# Mutating a minibinder against a naphthalene dioxygenase subunit

The target is the small oxygenase component of the naphthalene 1,2-dioxygenase system from Pseudomonas aeruginosa.

Target sequence: MMINIQEDKLVSAHDAEEFLRFFNSGDEALQQEATTLLTREAHLLDIQAYRAWLEHCVDSEVKYQIISRELRSASERRYQLNETMNIFNENYEQLEVRVAHQLDPQNWGNSPKVRFTRFITNIQAAMDENEDLLHIRSNLIVHRARRGNQVDVFYATREDKWKRGEDGARKLVQRLIDYPERTFQTHNVMIFM

Starting binder sequence: SKKLVYKYIQIVKENAFENYKEIKKKYDDAGDDKDKKEYYKNMMRRLYKIYVHIIDYLLETLNQL

Folding the sequences together gives this model.
Amino acid sequence: MMINIQEDKLVSAHDAEEFLRFFNSGDEALQQEATTLLTREAHLLDIQAYRAWLEHCVDSEVKYQIISRELRSASERRYQLNETMNIFNENYEQLEVRVAHQLDPQNWGNSPKVRFTRFITNIQAAMDENEDLLHIRSNLIVHRARRGNQVDVFYATREDKWKRGEDGARKLVQRLIDYPERTFQTHNVMIFM
Amino acid sequence: SKKLVYKYIQIVKENAFENYKEIKKKYDDAGDDKDKKEYYKNMMRRLYKIYVHIIDYLLETLNQL
């Protein structure tokens, strides 16, 4: 059954394309596989096992990106000028530097105990046309509790591509992290999303 | 360590430079289209603010070491 959302003027071309990918090509087995992958990843990140995350979840050719597609005005929406603003782009080597920074004992000594709890919802999965990449869309909420009852909540939509490595396990080869931008004081790129 | 913080600051600077250049090109290519020029100008402002916040955070970390 084909769904037509082309007459919905508030829907961007990107959102329509993404919706149709999952509506037309998704299936339950792929969604279950994606859920398993994301659940394992989230558990590693919640316990701050960042080296294990890099080794087991992340492909060496990864492109890890923070973007914004925030709409500015009605005229920008009407003309579909919702271009992607690339905020931060990291490859595997650069992620290793960030991981090393997070694991630095001097940073741990100055940082109070941190508790992470991740919630992953709205998981959708589809294979691309070449059947090599598993496309996964998910919503993520990260709850971070710090000393002094400081609680921060971060949320984003993620657009992933996962591929099979030589050992048959799927690893993350692309993640586009899209979250609401207002001031960067409420969003920290140092948190792995 | 200070070495790791400095290295990460360099990564941030490289990202800022490349991403700013990309938007600046779109701004320049917009020609006489005032709506597109304002759109890309606002994107450059937003990007600048984000990188300032990131660099300030990293410099604060560096000062604690």
């Amino acid at each position: 059954m084909m769904i037509n959302i082309q007459e919905d003027k508030l829907v961007s071309a990107h959102d329509a394309e993404e919706f149709l990918r999952f509506f037309n090509s998704g299936d339950e087995a792929l969604q279950q596989e994606a859920t398993t992958l994301l659940t394992r990843e989230a558990h590693l990140l919640d316990i701050q096992a960042y080296r294990a995350w890099l080794e087991h979840c992340v492909d060496s050719e990864v492109k890890y990106q923070i973007i914004s597609r925030e709409l500015r005005s009605a005229s920008e929406r009407r003309y579909q000028l919702n271009e992607t603003m690339n905020i931060f782009n990291e490859n595997y080597e650069q992620l290793e530097v960030r991981v090393a920074h997070q694991l630095d004992p001097q940073n741990w000594g100055n940082s109070p105990k941190v508790r992470f709890t991740r919630f992953i919802t709205n998981i959708q999965a589809a294979m691309d046309e070449n059947e090599d990449l598993l496309h996964i869309r998910s919503n993520l909420i990260v709850h971070r509790a710090r000393r002094g009852n400081q609680v921060d909540v971060f949320y984003a939509t993620r657009e992933d591509k996962w591929k099979r490595g030589e050992d048959g396990a799927r690893k993350l080869v692309q993640r586009l992290i899209d979250y609401p931008e207002r001031t960067f004081q409420t969003h920290n790129v140092m948190i792995f999303m | 360590s200070k070495k790791l913080v400095y290295k990460y600051i360099q990564i941030v600077k490289e990202n800022a430079f490349e991403n700013y250049k990309e938007i600046k090109k779109k701004y320049d290519d917009a020609g006489d289209d005032k709506d597109k020029k304002e759109y890309y100008k606002n994107m450059m402002r937003r990007l600048y603010k984000i990188y300032v916040h990131i660099i300030d955070y990293l410099l604060e970390t560096l000062n604690q070491l």

Nothing here is measured in a lab: the structures are predicted, and each effect is judged from the computed interface.

## Val5 to Ser, Asn19 to His and Leu47 to Arg

The first design changes Val5 to Ser and Asn19 to His in the binder's first helix, and Leu47 to Arg in its second. It comes out about level with its parent, the starting binder.

Ser5 gains a hydrogen bond to target His101. His19 keeps the bond to the backbone of target Asn86 but loses that to Asn89. Arg47 trades leucine's nonpolar contact with target Met85 for contact with Ile87 and a bond to the Ser68 backbone. The binder shifts, and gains may simply offset losses. The parent stays.

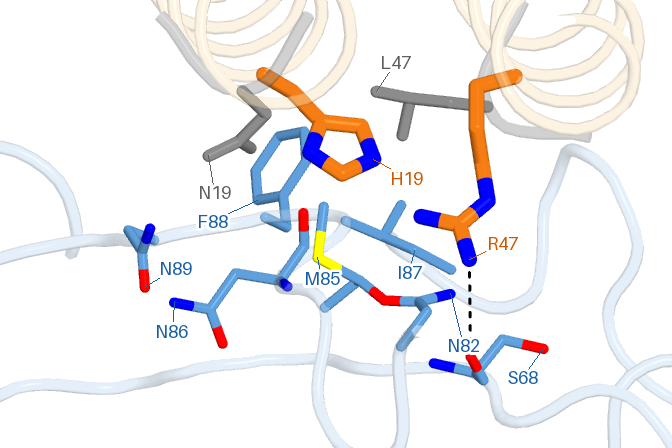
Asn19 to His and Leu47 to Arg, with old side chains gray, new ones orange, and target residues, including Ser68, Met85 and Asn86, blue. Each close-up shows one of several predicted models, with close polar atoms joined by dashes; the text counts only contacts that most of the models share.

## Tyr51 to Phe, His53 to Arg and Thr61 to Ile

Combining Tyr51 to Phe, His53 to Arg and Thr61 to Ile in helix 2 leaves the prediction essentially unchanged.

Phe51 still rests against target Ile87 but lacks the hydroxyl that bonded to its backbone. Arg53 leaves target Gln185 and bonds to the Phe184 backbone, while Ile61 reaches target Trp108. A neutral combination can hide opposing effects, so no single mutation is shown to be harmless. None is kept.

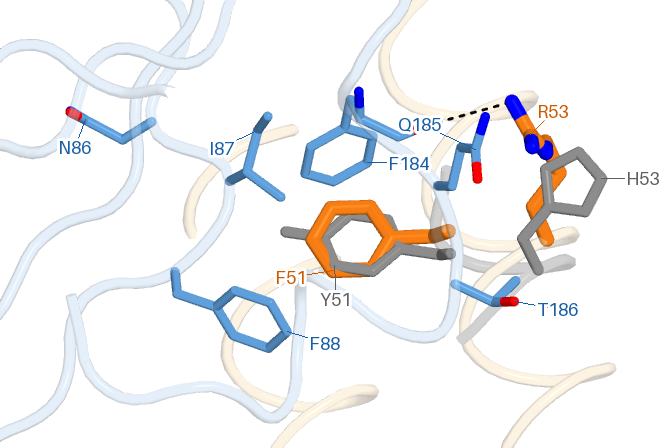
Tyr51 to Phe and His53 to Arg, with target Ile87, Phe184 and Gln185.

## Tyr51 to His

With Tyr51 to His alone, in helix 2, the modelled interface improves.

Histidine preserves tyrosine's hydrogen bond to the backbone of target Ile87, although it no longer packs against that residue. Elsewhere, binder Asn15 gains a bond to target Asn89, and binder Tyr40 settles against target Glu83. The smaller ring may satisfy the target strand while letting the helices seat better. This design becomes the parent.

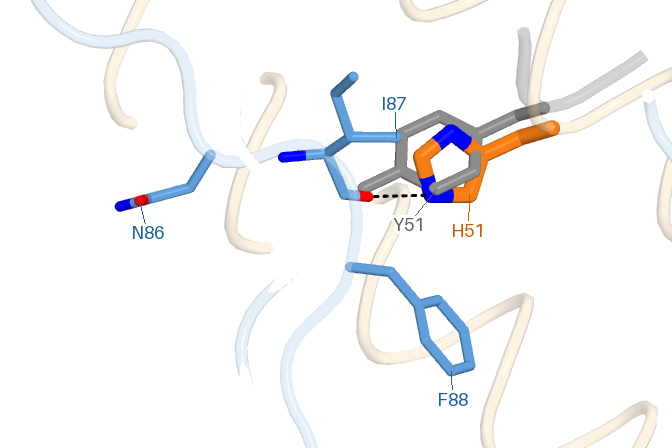
Tyr51 to His beside target Asn86, Ile87 and Phe88.

## Leu65 to Tyr

Changing Leu65 to Tyr at the binder's C-terminus puts the design slightly ahead in the prediction.

Leucine touched target Gln106. Tyrosine spreads across Asp104, Gln106 and Asn107 of the same loop and hydrogen-bonds to Asp104. A ring with a polar tip plausibly suits this polar surface. Tyr65 joins His51 in the parent.

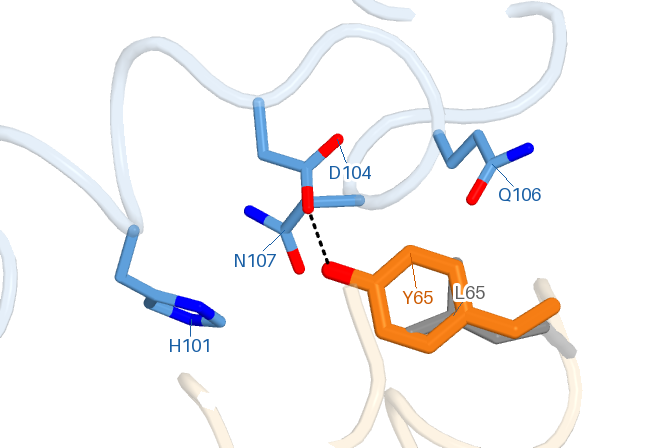
Leu65 to Tyr, with target Asp104, Gln106 and Asn107.

## Tyr8 to Leu, Asn15 to Val and Arg46 to Lys

This design carries Tyr8 to Leu and Asn15 to Val in helix 1, plus Arg46 to Lys in helix 2. The modelled interface deteriorates sharply.

In the parent, Tyr8 bonds to target Glu90 and Arg98 while its ring lies among Phe88, Val97 and Met190. Binder Asn15 bonds to target Asn89, and binder Arg46 forms a salt bridge with target Glu181. The mutant cannot be placed reliably, so its contacts are unknown. Leucine and valine side chains cannot hydrogen-bond, a possible cause, but the blame cannot be apportioned. All three mutations are dropped.

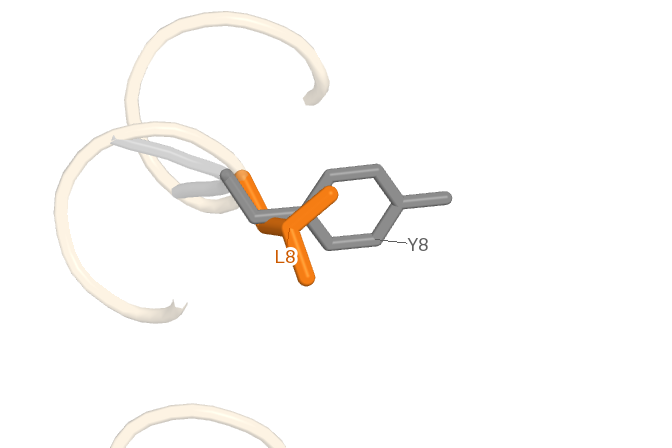
Tyr8 to Leu, with the old binder overlaid on the new pose and no target residue near enough to draw.

## Thr61 to Ile

On its own, Thr61 to Ile, late in helix 2, comes out behind in the prediction.

Threonine only grazed target His101 and Asn107, and isoleucine grazes His101, so local contacts explain little. Farther off, binder Tyr8 loses its bonds to target Glu90 and Arg98, and binder Arg46 loses its salt bridge. The extra bulk may disturb how the binder sits. Thr61 stays.

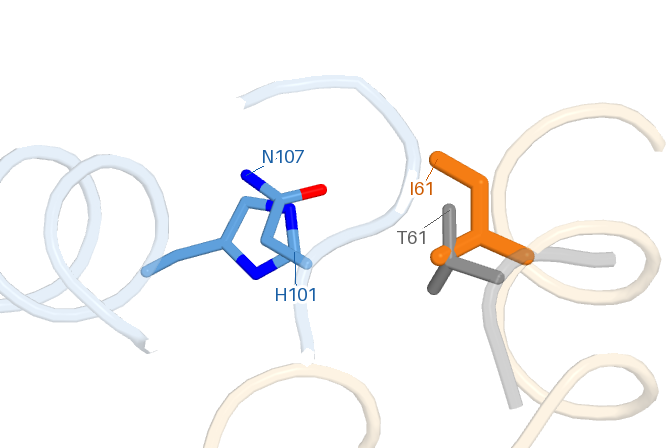
Thr61 to Ile near target His101 and Asn107.

## Tyr65 to Thr

Mutating the terminal Tyr65 to Thr makes no appreciable difference to the prediction.

The short side chain touches only target Gln106 and gives up the bond to Asp104, while the backbone of binder Ser1 gains a bond to target Gln106. Tyrosine's wider reach therefore looks dispensable, though the parent retains it.

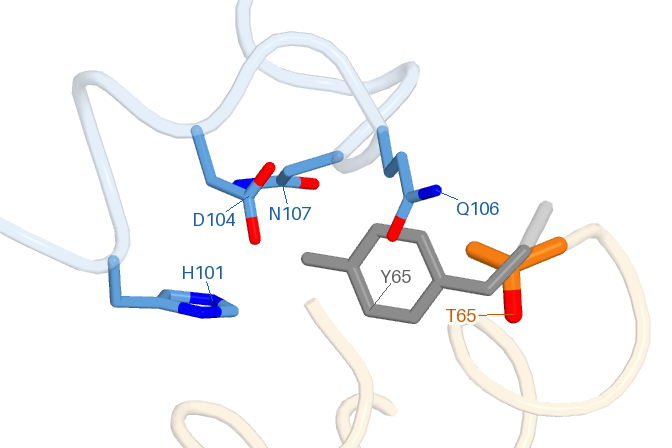
Tyr65 to Thr, with target Asp104, Gln106 and Asn107.

## Tyr65 to His

At the same position, Tyr65 to His comes out even with the parent.

Histidine makes no lasting contact with the target loop that tyrosine covered, and binder Ser1 again bonds to target Gln106. Chain ends are often mobile, which may be why losing these contacts costs so little. The parent is unchanged.

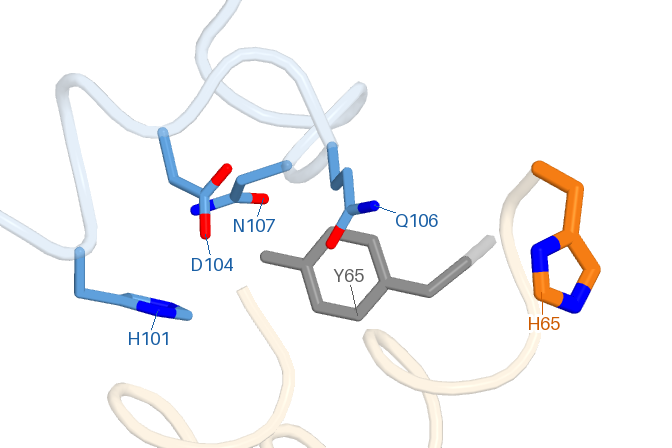
Tyr65 to His, shown with target Asp104, Gln106 and Asn107.

## His53 to Arg

With only His53 to Arg in helix 2, the modelled interface holds steady.

Either side chain lies against target Thr186, and the added positive charge finds no acidic partner. Contacts elsewhere come and go without net benefit, so His53 remains.

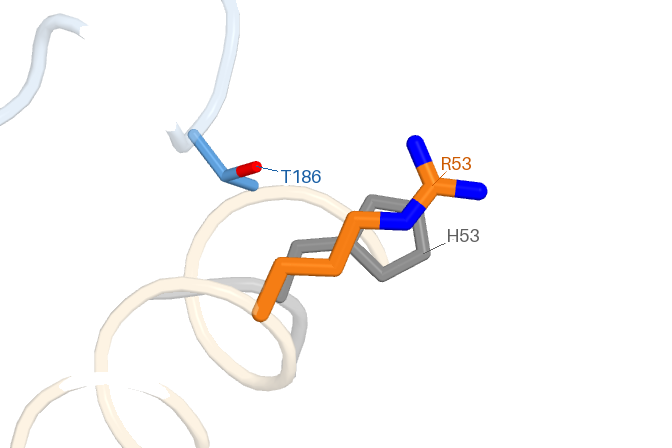
His53 to Arg next to target Thr186.

## Glu22 to Asn

The design with Glu22 to Asn, in helix 1, is neither ahead nor behind in the prediction.

Glutamate hydrogen-bonded to target Asn86, whereas the shorter asparagine has no consistent partner. That bond seems to contribute little, as is common where water can substitute. The mutation is not carried forward.

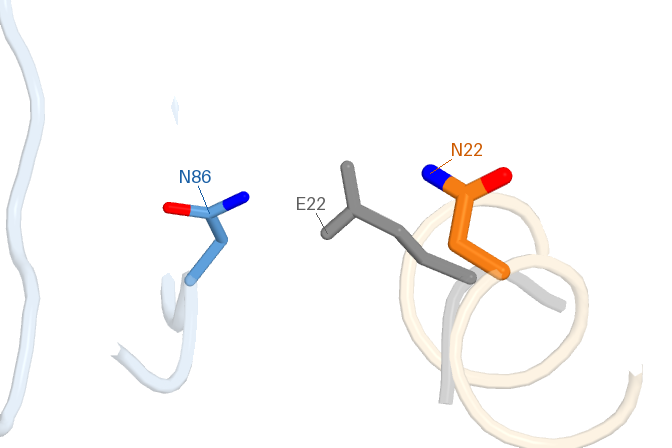
Glu22 to Asn, with target Asn86.

## Tyr40 to Val

Changing Tyr40 to Val in helix 2 probably puts the design behind in the prediction.

Tyrosine both leaned on target Glu83 and hydrogen-bonded to it. Valine has neither the reach nor the hydroxyl and loses touch with the target. A new salt bridge between binder Asp33 and target Arg78 apparently fails to compensate. The parent keeps Tyr40.

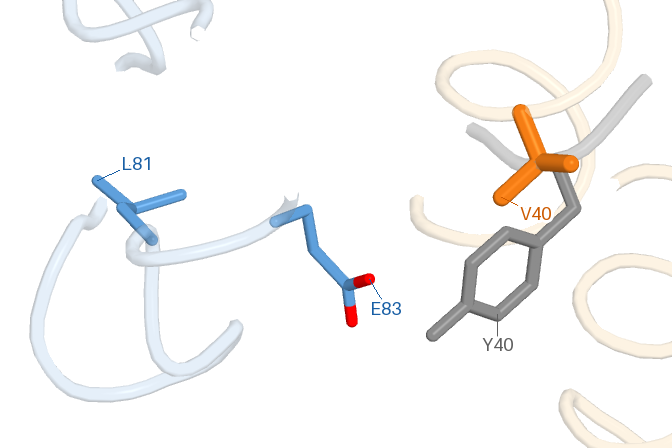
Tyr40 to Val, with target Leu81 and Glu83.

## Lys3 to Glu, Leu4 to Ile and Val52 to Ala

This design carries Lys3 to Glu and Leu4 to Ile in helix 1, plus Val52 to Ala in helix 2. The modelled interface improves greatly.

Of these positions, only 4 consistently touches the target: leucine met target Ala100, and isoleucine meets both Ala100 and His101. Elsewhere, binder Asn19, Lys26 and Tyr39 gain contact with target Met85, Glu83 and Glu70 respectively, while binder Tyr8, Val12 and Asn15 leave target Phe88.

Glutamate near a helix's N-terminus complements the helix dipole, and alanine favors helices more than valine does, so the binder's own fold may contribute. The contacts alone do not explain so large a gain, and no one mutation can be credited. All three enter the parent.

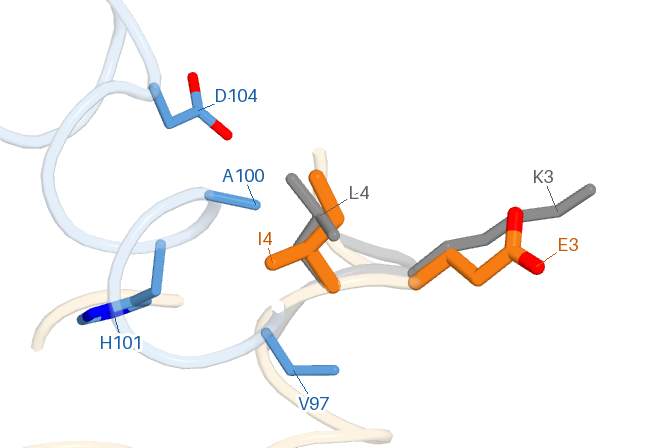
Leu4 to Ile and Lys3 to Glu, with target Val97, Ala100, His101 and Asp104.

## Tyr8 to Gln, His53 to Lys and Thr61 to Ile

Tyr8 to Gln in helix 1, together with His53 to Lys and Thr61 to Ile in helix 2, comes out far behind in the prediction.

Gln8 bonds to target His101 but abandons tyrosine's network with Glu90, Val97, Arg98 and Met190. In this parent, binder His53 touches target Phe184 and Val189 and bonds to the backbone of Thr186 and His187; lysine merely rests against Thr186. Ile61 cannot make the bond that Thr61 now forms with target His101.

The binder shifts, and the design is discarded. Both designs that replace Tyr8 fare very poorly, which suggests it is an anchor, although neither isolates it.

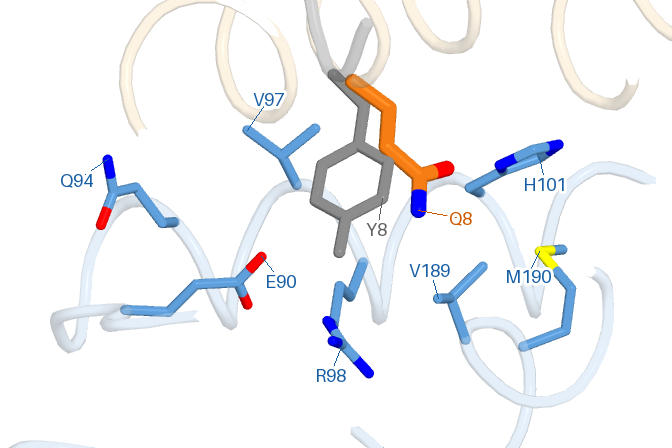
Tyr8 to Gln, with target Glu90, Val97, Arg98, His101 and Met190.

## Thr61 to Gln

With Thr61 to Gln in helix 2, the modelled interface deteriorates.

The longer side chain reaches target Trp108 but forfeits the hydrogen bond to His101. A distant salt bridge between binder Asp35 and target Arg78 also disappears. Since isoleucine alone was also unfavorable, size may matter here as well as polarity. Threonine is retained.

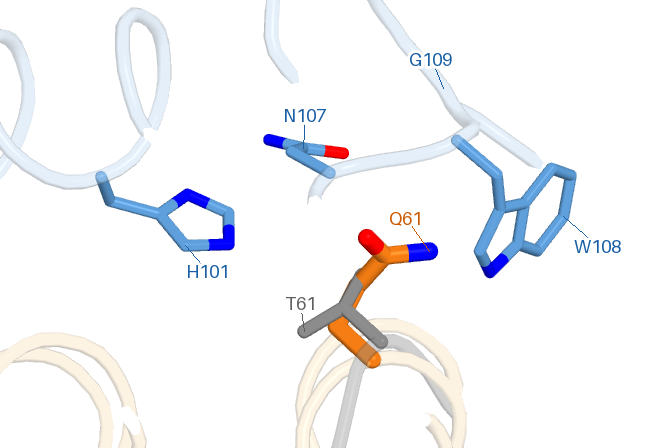
Thr61 to Gln near target His101, Asn107 and Trp108.

## Ser1 to Asn, Ile50 to Asn and Thr61 to Ser

Ser1 to Asn at the N-terminus is combined with Ile50 to Asn and Thr61 to Ser in helix 2. The design comes out behind in the prediction.

Asn1 keeps its backbone bond to target Asp104 and adds another to Gln106. Asn50 exchanges isoleucine's packing against target Ile87 and Phe184 for a bond to the Arg182 backbone. Ser61 only brushes target His101, losing threonine's bond. Placing an amide at a hydrophobic patch is a plausible cost, but it cannot be separated from the other changes. The parent stays.

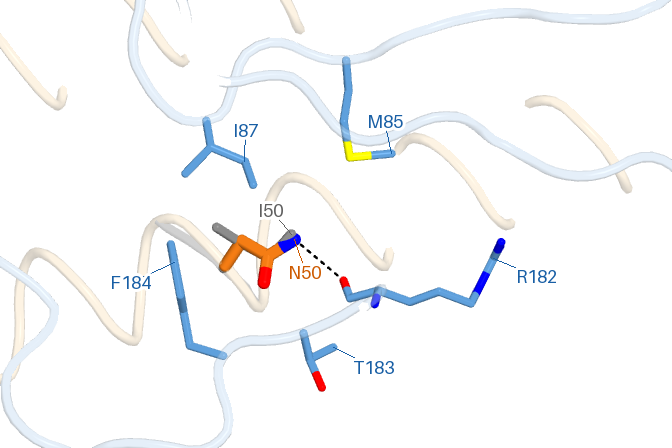
Ile50 to Asn, with target Ile87, Arg182 and Phe184.

## Glu38 to Asp

Shortening Glu38 to Asp in helix 2 leaves the design on a par with the parent.

Neither side chain engages the target consistently, and the charge is conserved, which fits the lack of effect. The mutation is not adopted.

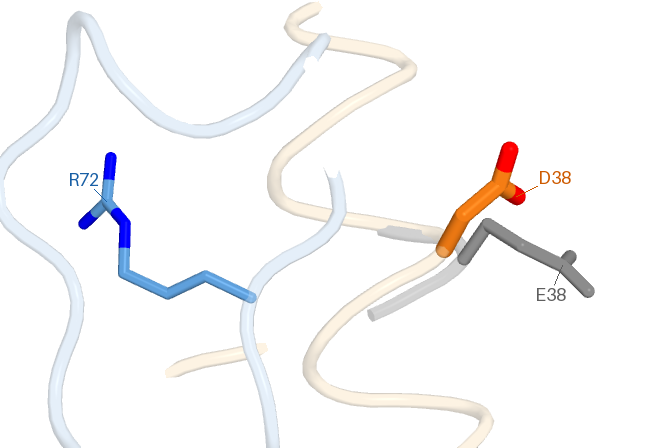
Glu38 to Asp, with target Arg72.

## The resulting binder

The best design carries Lys3 to Glu, Leu4 to Ile, Tyr51 to His, Val52 to Ala and Leu65 to Tyr. It comes out far ahead of the starting binder in the prediction, and its interface is modelled with moderate confidence.

Final binder sequence: SKEIVYKYIQIVKENAFENYKEIKKKYDDAGDDKDKKEYYKNMMRRLYKIHAHIIDYLLETLNQY

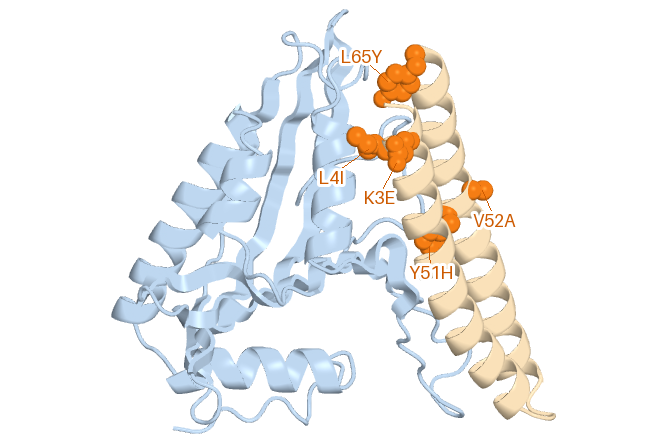
The final complex, with the target pale blue, the binder pale orange and side chains that differ from the start as orange spheres.

## What the predictions favor

Along the target strand from Met85 to Asn89, the predictions favor nonpolar packing combined with hydrogen bonds to the backbone. Binder Met43, Leu47, Ile50 and Ile54 supply packing, while Asn15, Asn19 and His51 supply the bonds, with histidine preferred over tyrosine at 51.

Binder Tyr8 appears to need both ring and hydroxyl beside target Glu90 and Arg98, and binder Tyr40 probably does beside target Glu83. Near target His101, a small polar threonine is favored at binder position 61. Binder Glu3, Ile4 and Ala52 are favored as a set. Positions 22, 38 and 65 tolerate the substitutions tried, as does 53 with arginine.

The predictions argue against larger side chains at 61 and probably against a short nonpolar one at 40. Replacing Tyr8 or making Ile50 polar also looks risky, though that evidence comes only from combined mutations.